User: The target is the JetD domain-containing protein of the Wadjet anti-phage system, from Brevibacillus agri, possibly one domain of it. The binder is a 93-residue minibinder.
Target sequence: MWEQLKVTAMPDPLMFAVHLQQVGEKQGIYRHLIVENKTTYYAILPILSSLPYATLIYGAGWKVVSGIDGLSEQLGVGRDARHQFEYFGDLDHEGLAIWHALSQKCGAVPAVELYRALLRQQASTGKGGQRVNGNAIEQFISFFSEEERTQVSALLKNKEYVPQEAIPAEALRNRLLDSAAERREEKGSGA
Starting binder: MSSSLSASSSARGALNDLLRALANRRGSGVITININGRVIHLVYSKDASVLETLQQILEYFKRLNSDDPEIRRFIRFLEKAIKIYERRQRRRR

Predicted structure:
């Protein structure tokens, strides 16, 4: 009988921007926006101060799945802190698989308004051979309307995809700012 | 022997970059701190004063409880800078 010496791999630290006021205030729930690639991250970074997120997280593909458990420690919030995650990646099989793994780990939901913007863009033809995860697709599309579910399903079946970069940066920022403004109106109506 | 100024990854360089960025701010914005190649983006609000922003940054780095000597050095330098800022505000009165 022999034992294999195991060196536990430490996941790489997450890369994220900290919204200092949101993190410094005592909050019941910290909100986070995870974006898969650097282009999207840097497009959103300048407006984070106007958004209701405590962090903007660079996902870097699958790295965010292994690293997300370390977020509270990296952010320096207490173990009683509660987190809500929104995920925005490419609209393709791998992006949905990454989202699905995050949803199982930390309850991440799709950033629906950003994916709706992706659905308005022209799809690209992808290479074959992506692994299909039917459960991930079924759960992902449940966040969308019947028309949107059909559109996503057809796109994936036809081996098409929409990369995050298909949304112009200004349109991306405007959608996030509009969503933040609508959320403030609902809360500020306090009537 | 000539020496070139190193990249701003040192704790002193990061503090100097931070103070310069806050001195030139015009509203809310993003501060990039680079310590030993570790890049940290901090987003601050125009509603906080420069002193309040420095204190928020100090509290963030302290909460990390880091063993990295350069991060610990950055914290010490930041504490000293905050004290200088507090003294300058008192002397202006």
């Amino acid at each position: 009988m022999w034992e294999q010496l195991k060196v536990t791999a430490m996941p790489d630290p997450l890369m994220f921007a900290v919204h200092l006021q949101q993190v410094g205030e005592k909050q019941g729930i910290y909100r986070h926006l995870i974006v898969e690639n650097k282009t999207t991250y840097y497009a959103i970074l300048p407006i984070l101060s106007s958004l209701p997120y405590a962090t903007l997280i660079y996902g870097a593909g699958w790295k965010v799945v292994s690293g997300i458990d370390g977020l509270s420690e990296q952010l320096g919030v207490g173990r009683d802190a509660r987190h809500q995650f929104e995920y925005f990646g490419d609209l393709d099989h791998e992006g949905l698989a990454i989202w699905h793994a995050l949803s199982q780990k930390c309850g991440a939901v799709p950033a629906v308004e950003l994916y709706r913007a992706l659905l308005r863009q022209q799809a690209s033809t992808g290479k074959g051979g992506q692994r299909v995860n039917g459960n991930a697709i079924e759960q992902f599309i449940s966040f969308f309307s019947e028309e949107e579910r059909t559109q996503v399903s057809a796109l994936l079946k036809n081996k098409e995809y929409v990369p995050q970069e298909a949304i112009p940066a200004e349109a991306l920022r405007n959608r996030l700012l509009d969503s933040a403004a609508e959320r403030r109106e609902e809360k500020g109506s306090g009537a | 022997m000539s020496s070139s100024l190193s990249a701003s990854s040192s704790a002193r360089g990061a503090l100097n970059d931070l103070l310069r960025a806050l001195a030139n701010r015009r509203g809310s914005g993003v501060i990039t701190i680079n310590i030993n190649g570790r890049v940290i983006h901090l987003v601050y609000s125009k509603d906080a004063s420069v002193l309040e922003t420095l204190q928020q940054i100090l509290e963030y780095f302290k909460r990390l409880n880091s063993d990295d000597p350069e991060i610990r050095r950055f914290i010490r330098f930041l504490e000293k800078a905050i004290k200088i800022y507090e003294r300058r505000q008192r002397r202006r009165r």
Where does the binder sit?

Expert: On a mostly greasy patch of the target. A loop (Pro13 to Met15) leads into a strand (Phe16 to His19), then a helix beginning at Leu20. Beside them lie a helical stretch with Tyr41, Tyr42, Leu45 and Leu48, and a turn from Glu73 to Val77. The binder lays its strand 3 along the target's strand, where His41 and Val43 make backbone hydrogen bonds, while its helix 2 covers Leu20 and the turn. All structures and outcomes here are computed, not measured.

User: The starting design is the first baseline. Round 1 makes Tyr60→Arg in helix 2 and Ser66→Gln in the loop after it. What happens?

Expert: The mutations are predicted to diminish binding by a large margin, so the baseline stays. Tyr60 rests on the target's Val18 and Leu75 and hydrogen-bonds to the backbone of Gln74; Ser66 has no steady contact. With the changes, the model cannot settle on a placement for either residue. A likely reason is that arginine brings charge and loses the aromatic ring at a largely nonpolar spot.

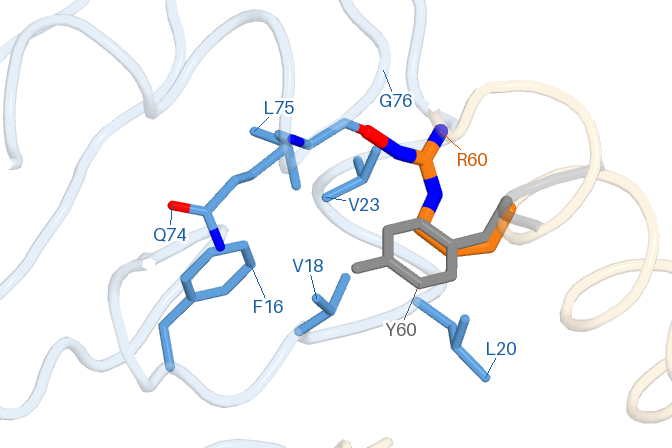
Close-up of Tyr60→Arg, with the old side chain in gray, the new one in orange, and the target's Phe16, Val18, Leu20, Val23, Gln74, Leu75 and Gly76 in blue. Here and below, any dashes link polar atoms that lie close in one sampled model; the discussion ignores those that don't recur across predictions.

User: Round 2 pairs Val43→His in strand 3 with Gln56→Glu in helix 2. Does that help?

Expert: No, the modelled interface deteriorates badly, and the baseline is kept. Val43 pairs through its backbone with the target's Val18 and Leu20, and its side chain sits against Leu48 and Ser49. Gln56 lies on Leu20. Neither replacement gets a reliable position. Both put a more polar or charged group near leucines, which may be the trouble, but the round can't divide the blame.

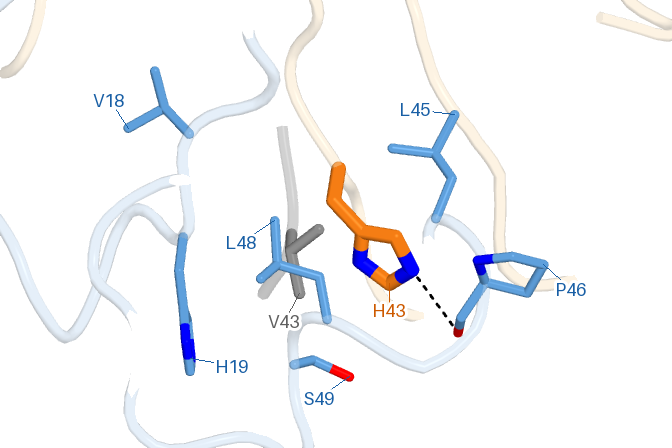
Close-up of Val43→His near the target's Val18, His19, Leu45, Pro46, Leu48 and Ser49.

User: Round 3 moves to the end of helix 2: Arg63→Asn, with Leu64→Glu in the adjoining loop?

Expert: Predicted binding is reduced, plainly though not drastically, and the baseline stands. Arg63 spans the target's Val23 and Gly76; Asn63 keeps only Gly76, perhaps because it is shorter. Leu64 grazes the Glu73 to Gly76 turn, and Glu64 loses even that. Nearby, Tyr60 gives up its hydrogen bond to Gln74's backbone and its contact with Leu75.

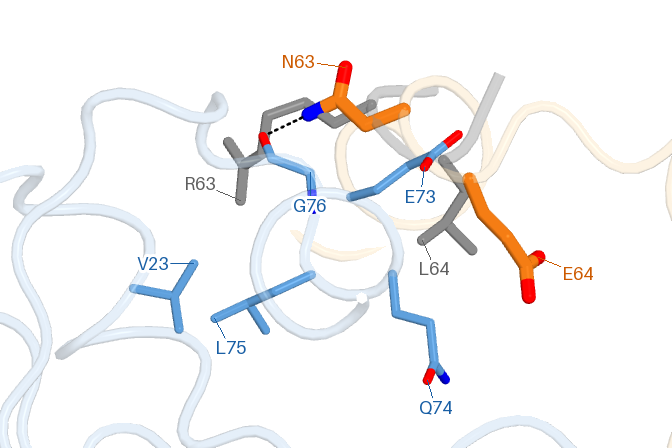
Close-up of Arg63→Asn and Leu64→Glu beside the target's Val23, Glu73, Gln74, Leu75 and Gly76.

User: Round 4 tries Arg38→Gln at the start of strand 3 and Ile57→Leu in helix 2. What is the result?

Expert: The pair is expected to hurt, and the baseline is unchanged. The contacts don't explain it. Arg38 has no steady partner, whereas Gln38 reaches the target's Pro13 and hydrogen-bonds to the backbone of Leu14. Leu57 stays on Leu20 just as Ile57 does, and Tyr60 gains Leu20 as well. More contacts, then, don't guarantee a better prediction.

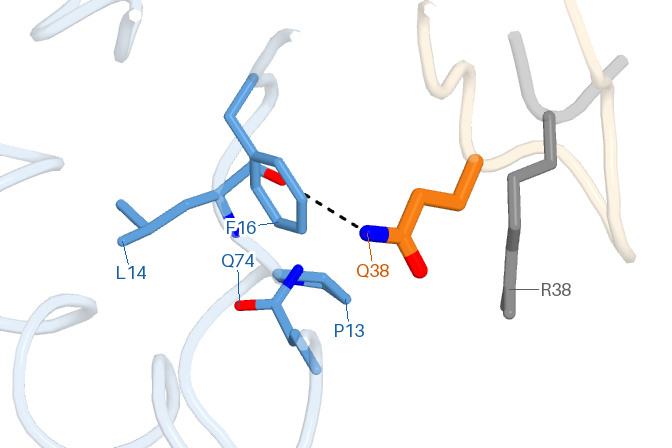
Close-up of Arg38→Gln with the target's Pro13, Leu14, Phe16 and Gln74.

User: Round 5 combines Asn16→Ala in helix 1 with Ser45→Pro in a loop?

Expert: Predicted binding is essentially unchanged, so neither mutation is carried forward. Residue 16 has no steady target contact before or after. Ser45 only brushes the target's Gln21, while Pro45 sits firmly against it. Against that gain, Tyr60 loses its hydrogen bond to the backbone of Gln74; the two shifts may offset each other.

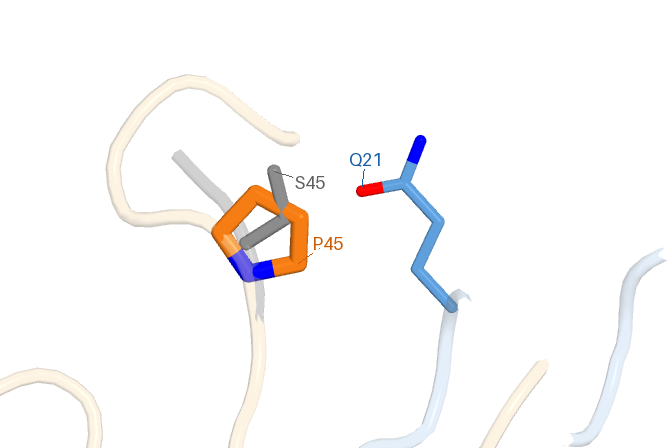
Close-up of Ser45→Pro and the target's Gln21.

User: In round 6, Leu42→Ile in strand 3 goes in with Leu64→Met. How does it fare?

Expert: It is expected to reduce affinity, and the baseline remains. Leu42 covers both Val18 and Leu20 of the target; Ile42 holds only Leu20. Met64 loses the light touch Leu64 has on the Glu73 to Gly76 turn. Isoleucine is just as greasy as leucine, so the differently branched shape may matter at 42, though Met64 could share the cost.

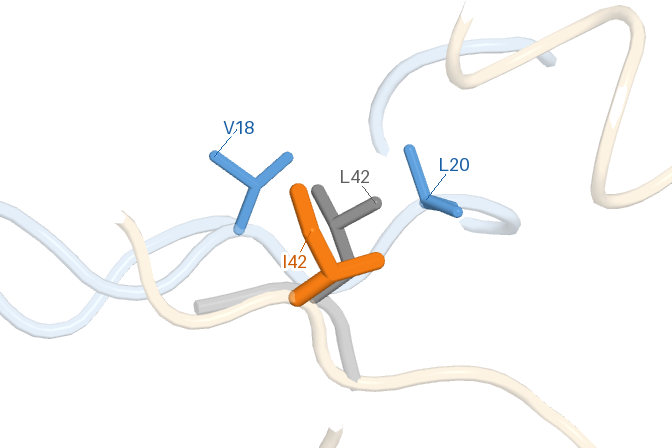
Close-up of Leu42→Ile against the target's Val18 and Leu20.

User: Round 7 makes two positions in helix 2 greasy: Gln56→Leu and Arg63→Leu?

Expert: The modelled interface deteriorates, and the baseline holds. Leu56 stays on the target's Leu20, as Gln56 does. Leu63 keeps Gly76 but loses Val23, the same loss seen with Asn63, and Tyr60's hydrogen bond to Gln74's backbone goes too. Leucine lacks arginine's length and polar end, which may count here.

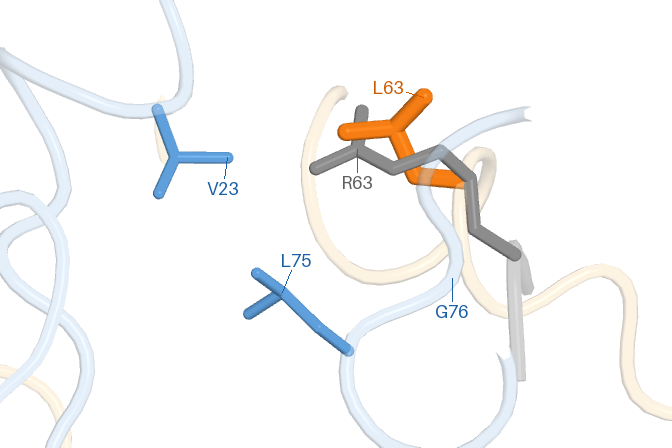
Close-up of Arg63→Leu near the target's Val23, Leu75 and Gly76.

User: Round 8 puts Val30→Trp in strand 2 and Glu59→Ser in helix 2. Which way does it go?

Expert: Predicted binding is improved, and both mutations enter the baseline. Val30 touches only the target's Leu45; Trp30 covers Leu45 and Pro46. A large aromatic side chain offers more surface to such nonpolar neighbors, a plausible source of the gain. Residue 59 has no steady target contact either way, though its share is not tested separately.

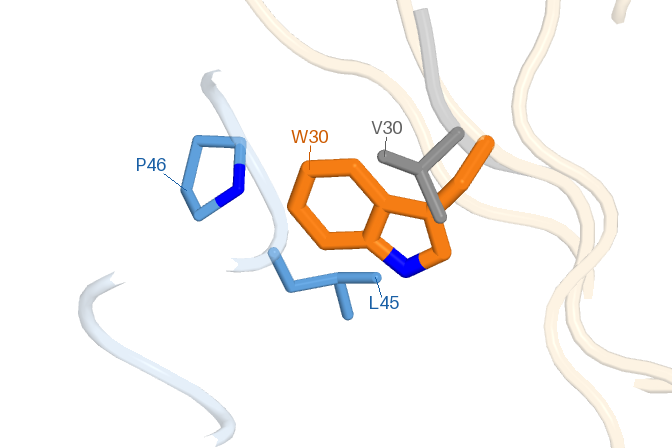
Close-up of Val30→Trp with the target's Leu45 and Pro46.

User: On that new baseline, round 9 changes the loop beyond helix 2: Asp67→Arg and Asp68→Tyr?

Expert: No real change in predicted binding, so the baseline keeps both aspartates. Neither has a steady target contact. Arg67 doesn't find one, while Tyr68 lands on the target's Thr8, away from the main patch. That extra contact apparently adds little.

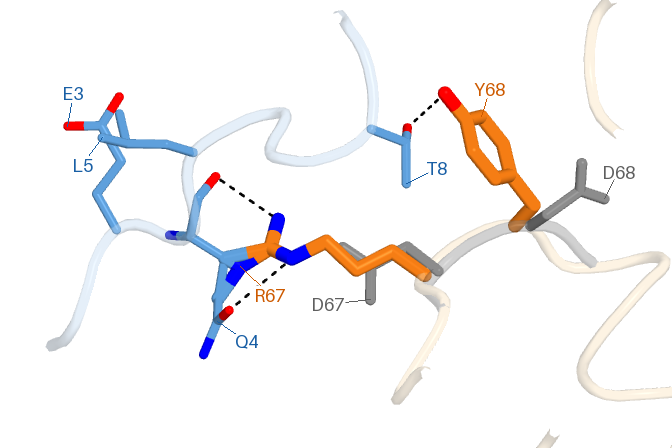
Close-up of Asp67→Arg and Asp68→Tyr near the target's Glu3, Gln4, Leu5 and Thr8.

User: Round 10 places two acids in strand 3, Ile40→Asp and Leu42→Glu. What then?

Expert: Together they are predicted to diminish binding severely, and the baseline stays. Ile40 lightly touches the target's Phe16 and Val18, and Leu42 packs against Val18 and Leu20. Neither acid has a placement the model trusts. Negative charge facing nonpolar side chains is the likely problem.

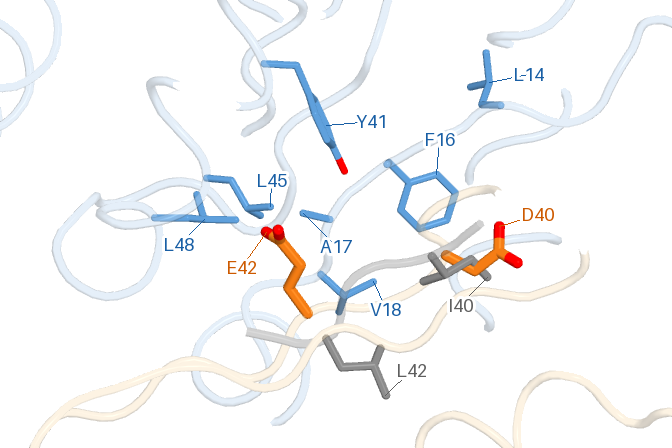
Close-up of Ile40→Asp and Leu42→Glu, laid onto the earlier design's pose, with the target's Leu14, Phe16, Ala17, Val18, Tyr41, Leu45 and Leu48.

User: Round 11 takes Asn36→Gln, in the loop before strand 3, with Asp68→Tyr again?

Expert: Predicted binding holds level, and the baseline is not updated. Neither position has a steady target contact before or after; this time Tyr68 doesn't reach Thr8. With nothing altered at the interface, a flat result is unsurprising.

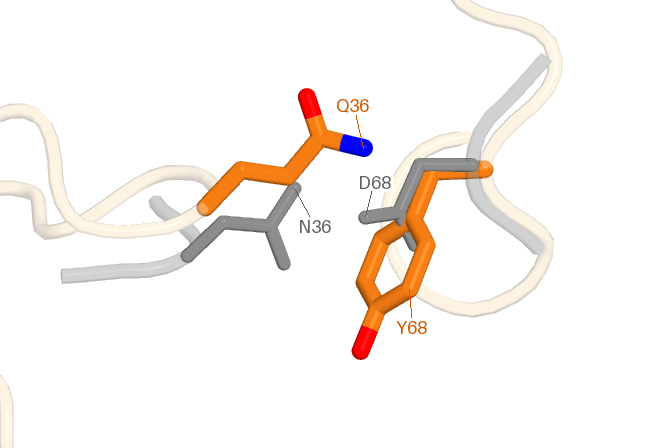
Close-up of Asn36→Gln and Asp68→Tyr, with no target residue close enough to be drawn.

User: Round 12 returns to two earlier positions with Val43→Glu and Gln56→Val?

Expert: The pair is expected to hurt a great deal, so the baseline is retained. Val43's backbone pairing with the target's Val18 and Leu20, and its packing on Leu48 and Ser49, give way to an uncertain pose; so does residue 56's contact with Leu20. As with His43, a more polar side chain replaces valine, and here it is charged. That fits the drop, although position 56 changes both times.

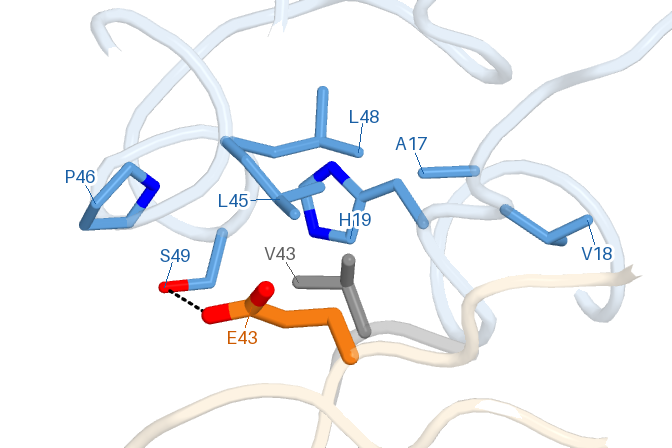
Close-up of Val43→Glu around the target's Ala17, Val18, His19, Leu45, Pro46, Leu48 and Ser49.

User: Round 13 tries Ile57→Met in helix 2 and Asn65→Pro in the following loop. Better or worse?

Expert: Better: the pair is predicted to boost binding, and both mutations join the baseline. Met57 stays on the target's Leu20, as Ile57 does, and Pro65 now grazes Glu73 and Gln74. Elsewhere, His41 picks up Met15 and Tyr60 picks up Gly76. Methionine's flexible, nonpolar chain may suit Leu20, but the round doesn't separate it from the proline.

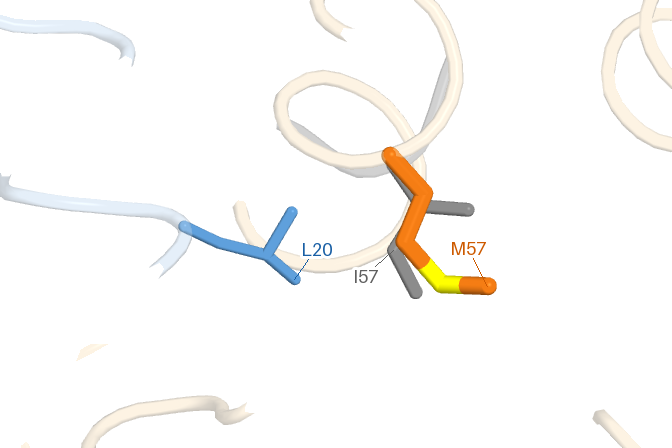
Close-up of Ile57→Met and the target's Leu20.

User: Round 14 makes Trp30→Met and Ser45→Lys on the updated baseline?

Expert: Predicted binding is reduced sharply, and the baseline keeps Trp30 and Ser45. Met30 still meets the target's Leu45 but drops Pro46, perhaps for want of tryptophan's broad ring. Lys45 gains Gln21, Val43 gains His19 and Tyr60 gains Leu20. Meanwhile Arg38, Val39 and Ile40 lose Pro13, Met15 and Phe16 respectively.

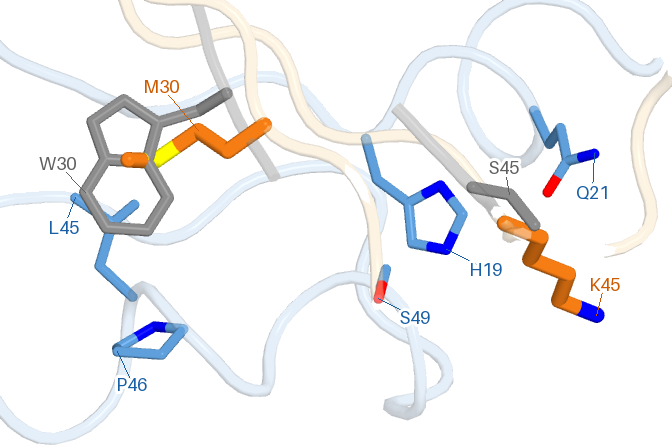
Close-up of Trp30→Met and Ser45→Lys by the target's His19, Gln21, Leu45, Pro46 and Ser49.

User: Round 15 combines Leu42→Ile with Gln56→Glu. What do the predictions say?

Expert: A large loss: the modelled interface deteriorates, and the baseline survives. Ile42 again keeps the target's Leu20 but not Val18. Glu56 still touches Leu20, so its contact looks intact, but a charge there is a poor match for a leucine. Strand 3 also loses Arg38 on Pro13, Val39 on Met15 and Ile40 on Phe16.

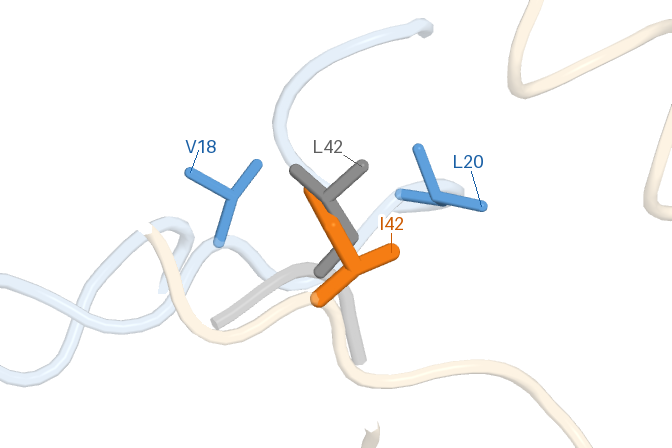
Close-up of Leu42→Ile with the target's Val18 and Leu20.

User: Round 16 brings back Arg38→Gln, now with Asp67→Arg?

Expert: This time the combination is expected to enhance affinity, and both mutations are carried forward. Arg38 rests on the target's Pro13; Gln38 keeps that and adds hydrogen bonds to Leu14's backbone and to Gln74. Val43 also packs on Val18. Glutamine's polar, uncharged end may suit this spot, but round 4 paired it with Leu57 and lost, so the benefit may depend on context. Arg67 again has no steady contact.

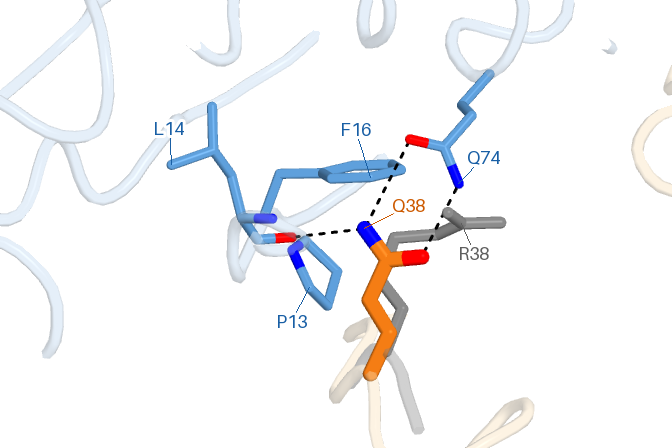
Close-up of Arg38→Gln near the target's Pro13, Leu14, Phe16 and Gln74.

User: Round 17 introduces Val39→Pro in strand 3 alongside Asn36→Gln?

Expert: The two are predicted to diminish binding strongly, and the baseline stays put. Pro39 still touches the target's Met15, and Gln36 gains Pro13. But Gln38 loses both hydrogen bonds, to Leu14's backbone and to Gln74, and His41 loses Met15. Proline generally sits poorly in a strand, which may disturb its neighbors. Small gains, Gln38 on Met15 and Tyr60 on Leu75, don't compensate.

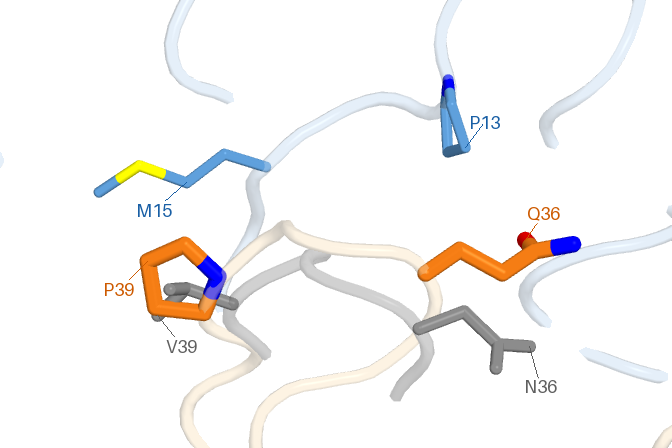
Close-up of Asn36→Gln and Val39→Pro with the target's Pro13 and Met15.

User: Round 18 sets Trp30→Val, with Asn36→Gln once more. What is the effect?

Expert: Predicted binding falls steeply, and the baseline is kept. Val30 holds the target's Leu45 but loses Pro46, as Met30 does, consistent with a need for size. Gln38's hydrogen bond to Gln74, Val39's contact with Met15 and Ile40's with Phe16 vanish too, while Tyr60 gains Leu75. Gln36 has no steady contact and was neutral beside Tyr68, so residue 30 is the likelier culprit, not a proven one.

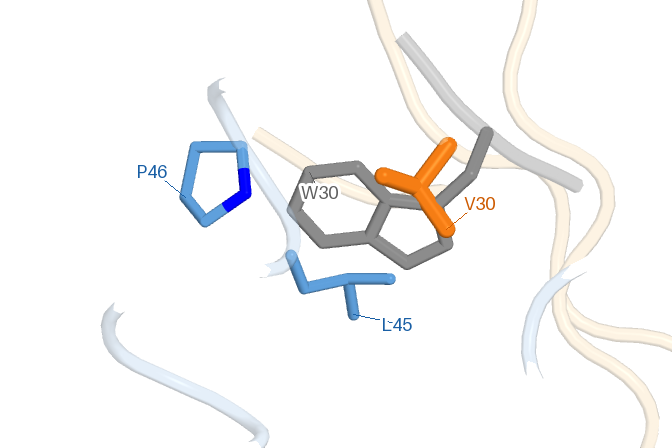
Close-up of Trp30→Val and the target's Leu45 and Pro46.

User: Which design ends up best?

Expert: The baseline from round 16, carrying Trp30, Gln38, Met57, Ser59, Pro65 and Arg67. Its predicted binding is far better than the starting design's, and its modelled interface is confident.
Best design: MSSSLSASSSARGALNDLLRALANRRGSGWITININGQVIHLVYSKDASVLETLQQMLSYFKRLPSRDPEIRRFIRFLEKAIKIYERRQRRRR

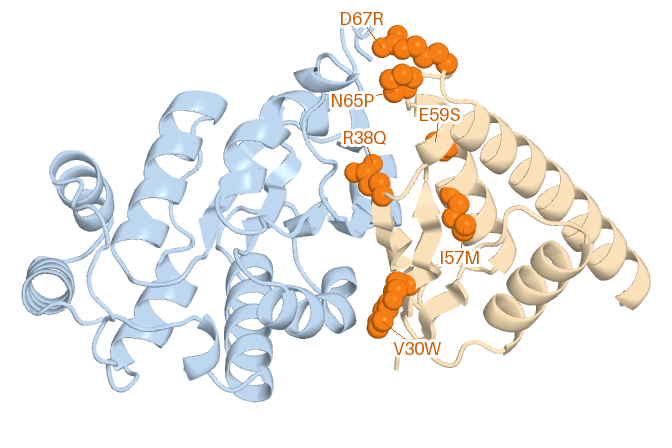
The whole complex, with the target in pale blue, the binder in pale orange, and side chains that differ from the start as orange spheres.

User: What does this target want from a binder, then?

Expert: The predictions favor a strand laid along the target's Phe16 to Leu20, with nonpolar side chains facing it. Leucine looks best at 42: isoleucine loses Val18 in both its rounds, and glutamate fares far worse. Valine suits 43, where histidine and glutamate both accompany large losses. Keep Ile40 and Val39, avoiding acid at the first and proline at the second.

At 30, a broad aromatic is favored to cover Leu45 and Pro46; valine and methionine both fall short. At 38, glutamine can serve Pro13, Leu14 and Gln74, though its record is mixed.

On helix 2, Tyr60 covers Val18 and reaches Gln74's backbone, and arginine is a poor substitute. Methionine at 57 appears in a gain, leucine in a loss. Gln56 is worth keeping, since glutamate, leucine and valine there appear only in losing pairs. Arg63 seems better than asparagine or leucine near Val23 and Gly76, and Leu64 better than glutamate or methionine. Positions without steady contacts, such as 36 and 68, offer little by themselves. Because every round changes two residues, these are leanings, not isolated effects.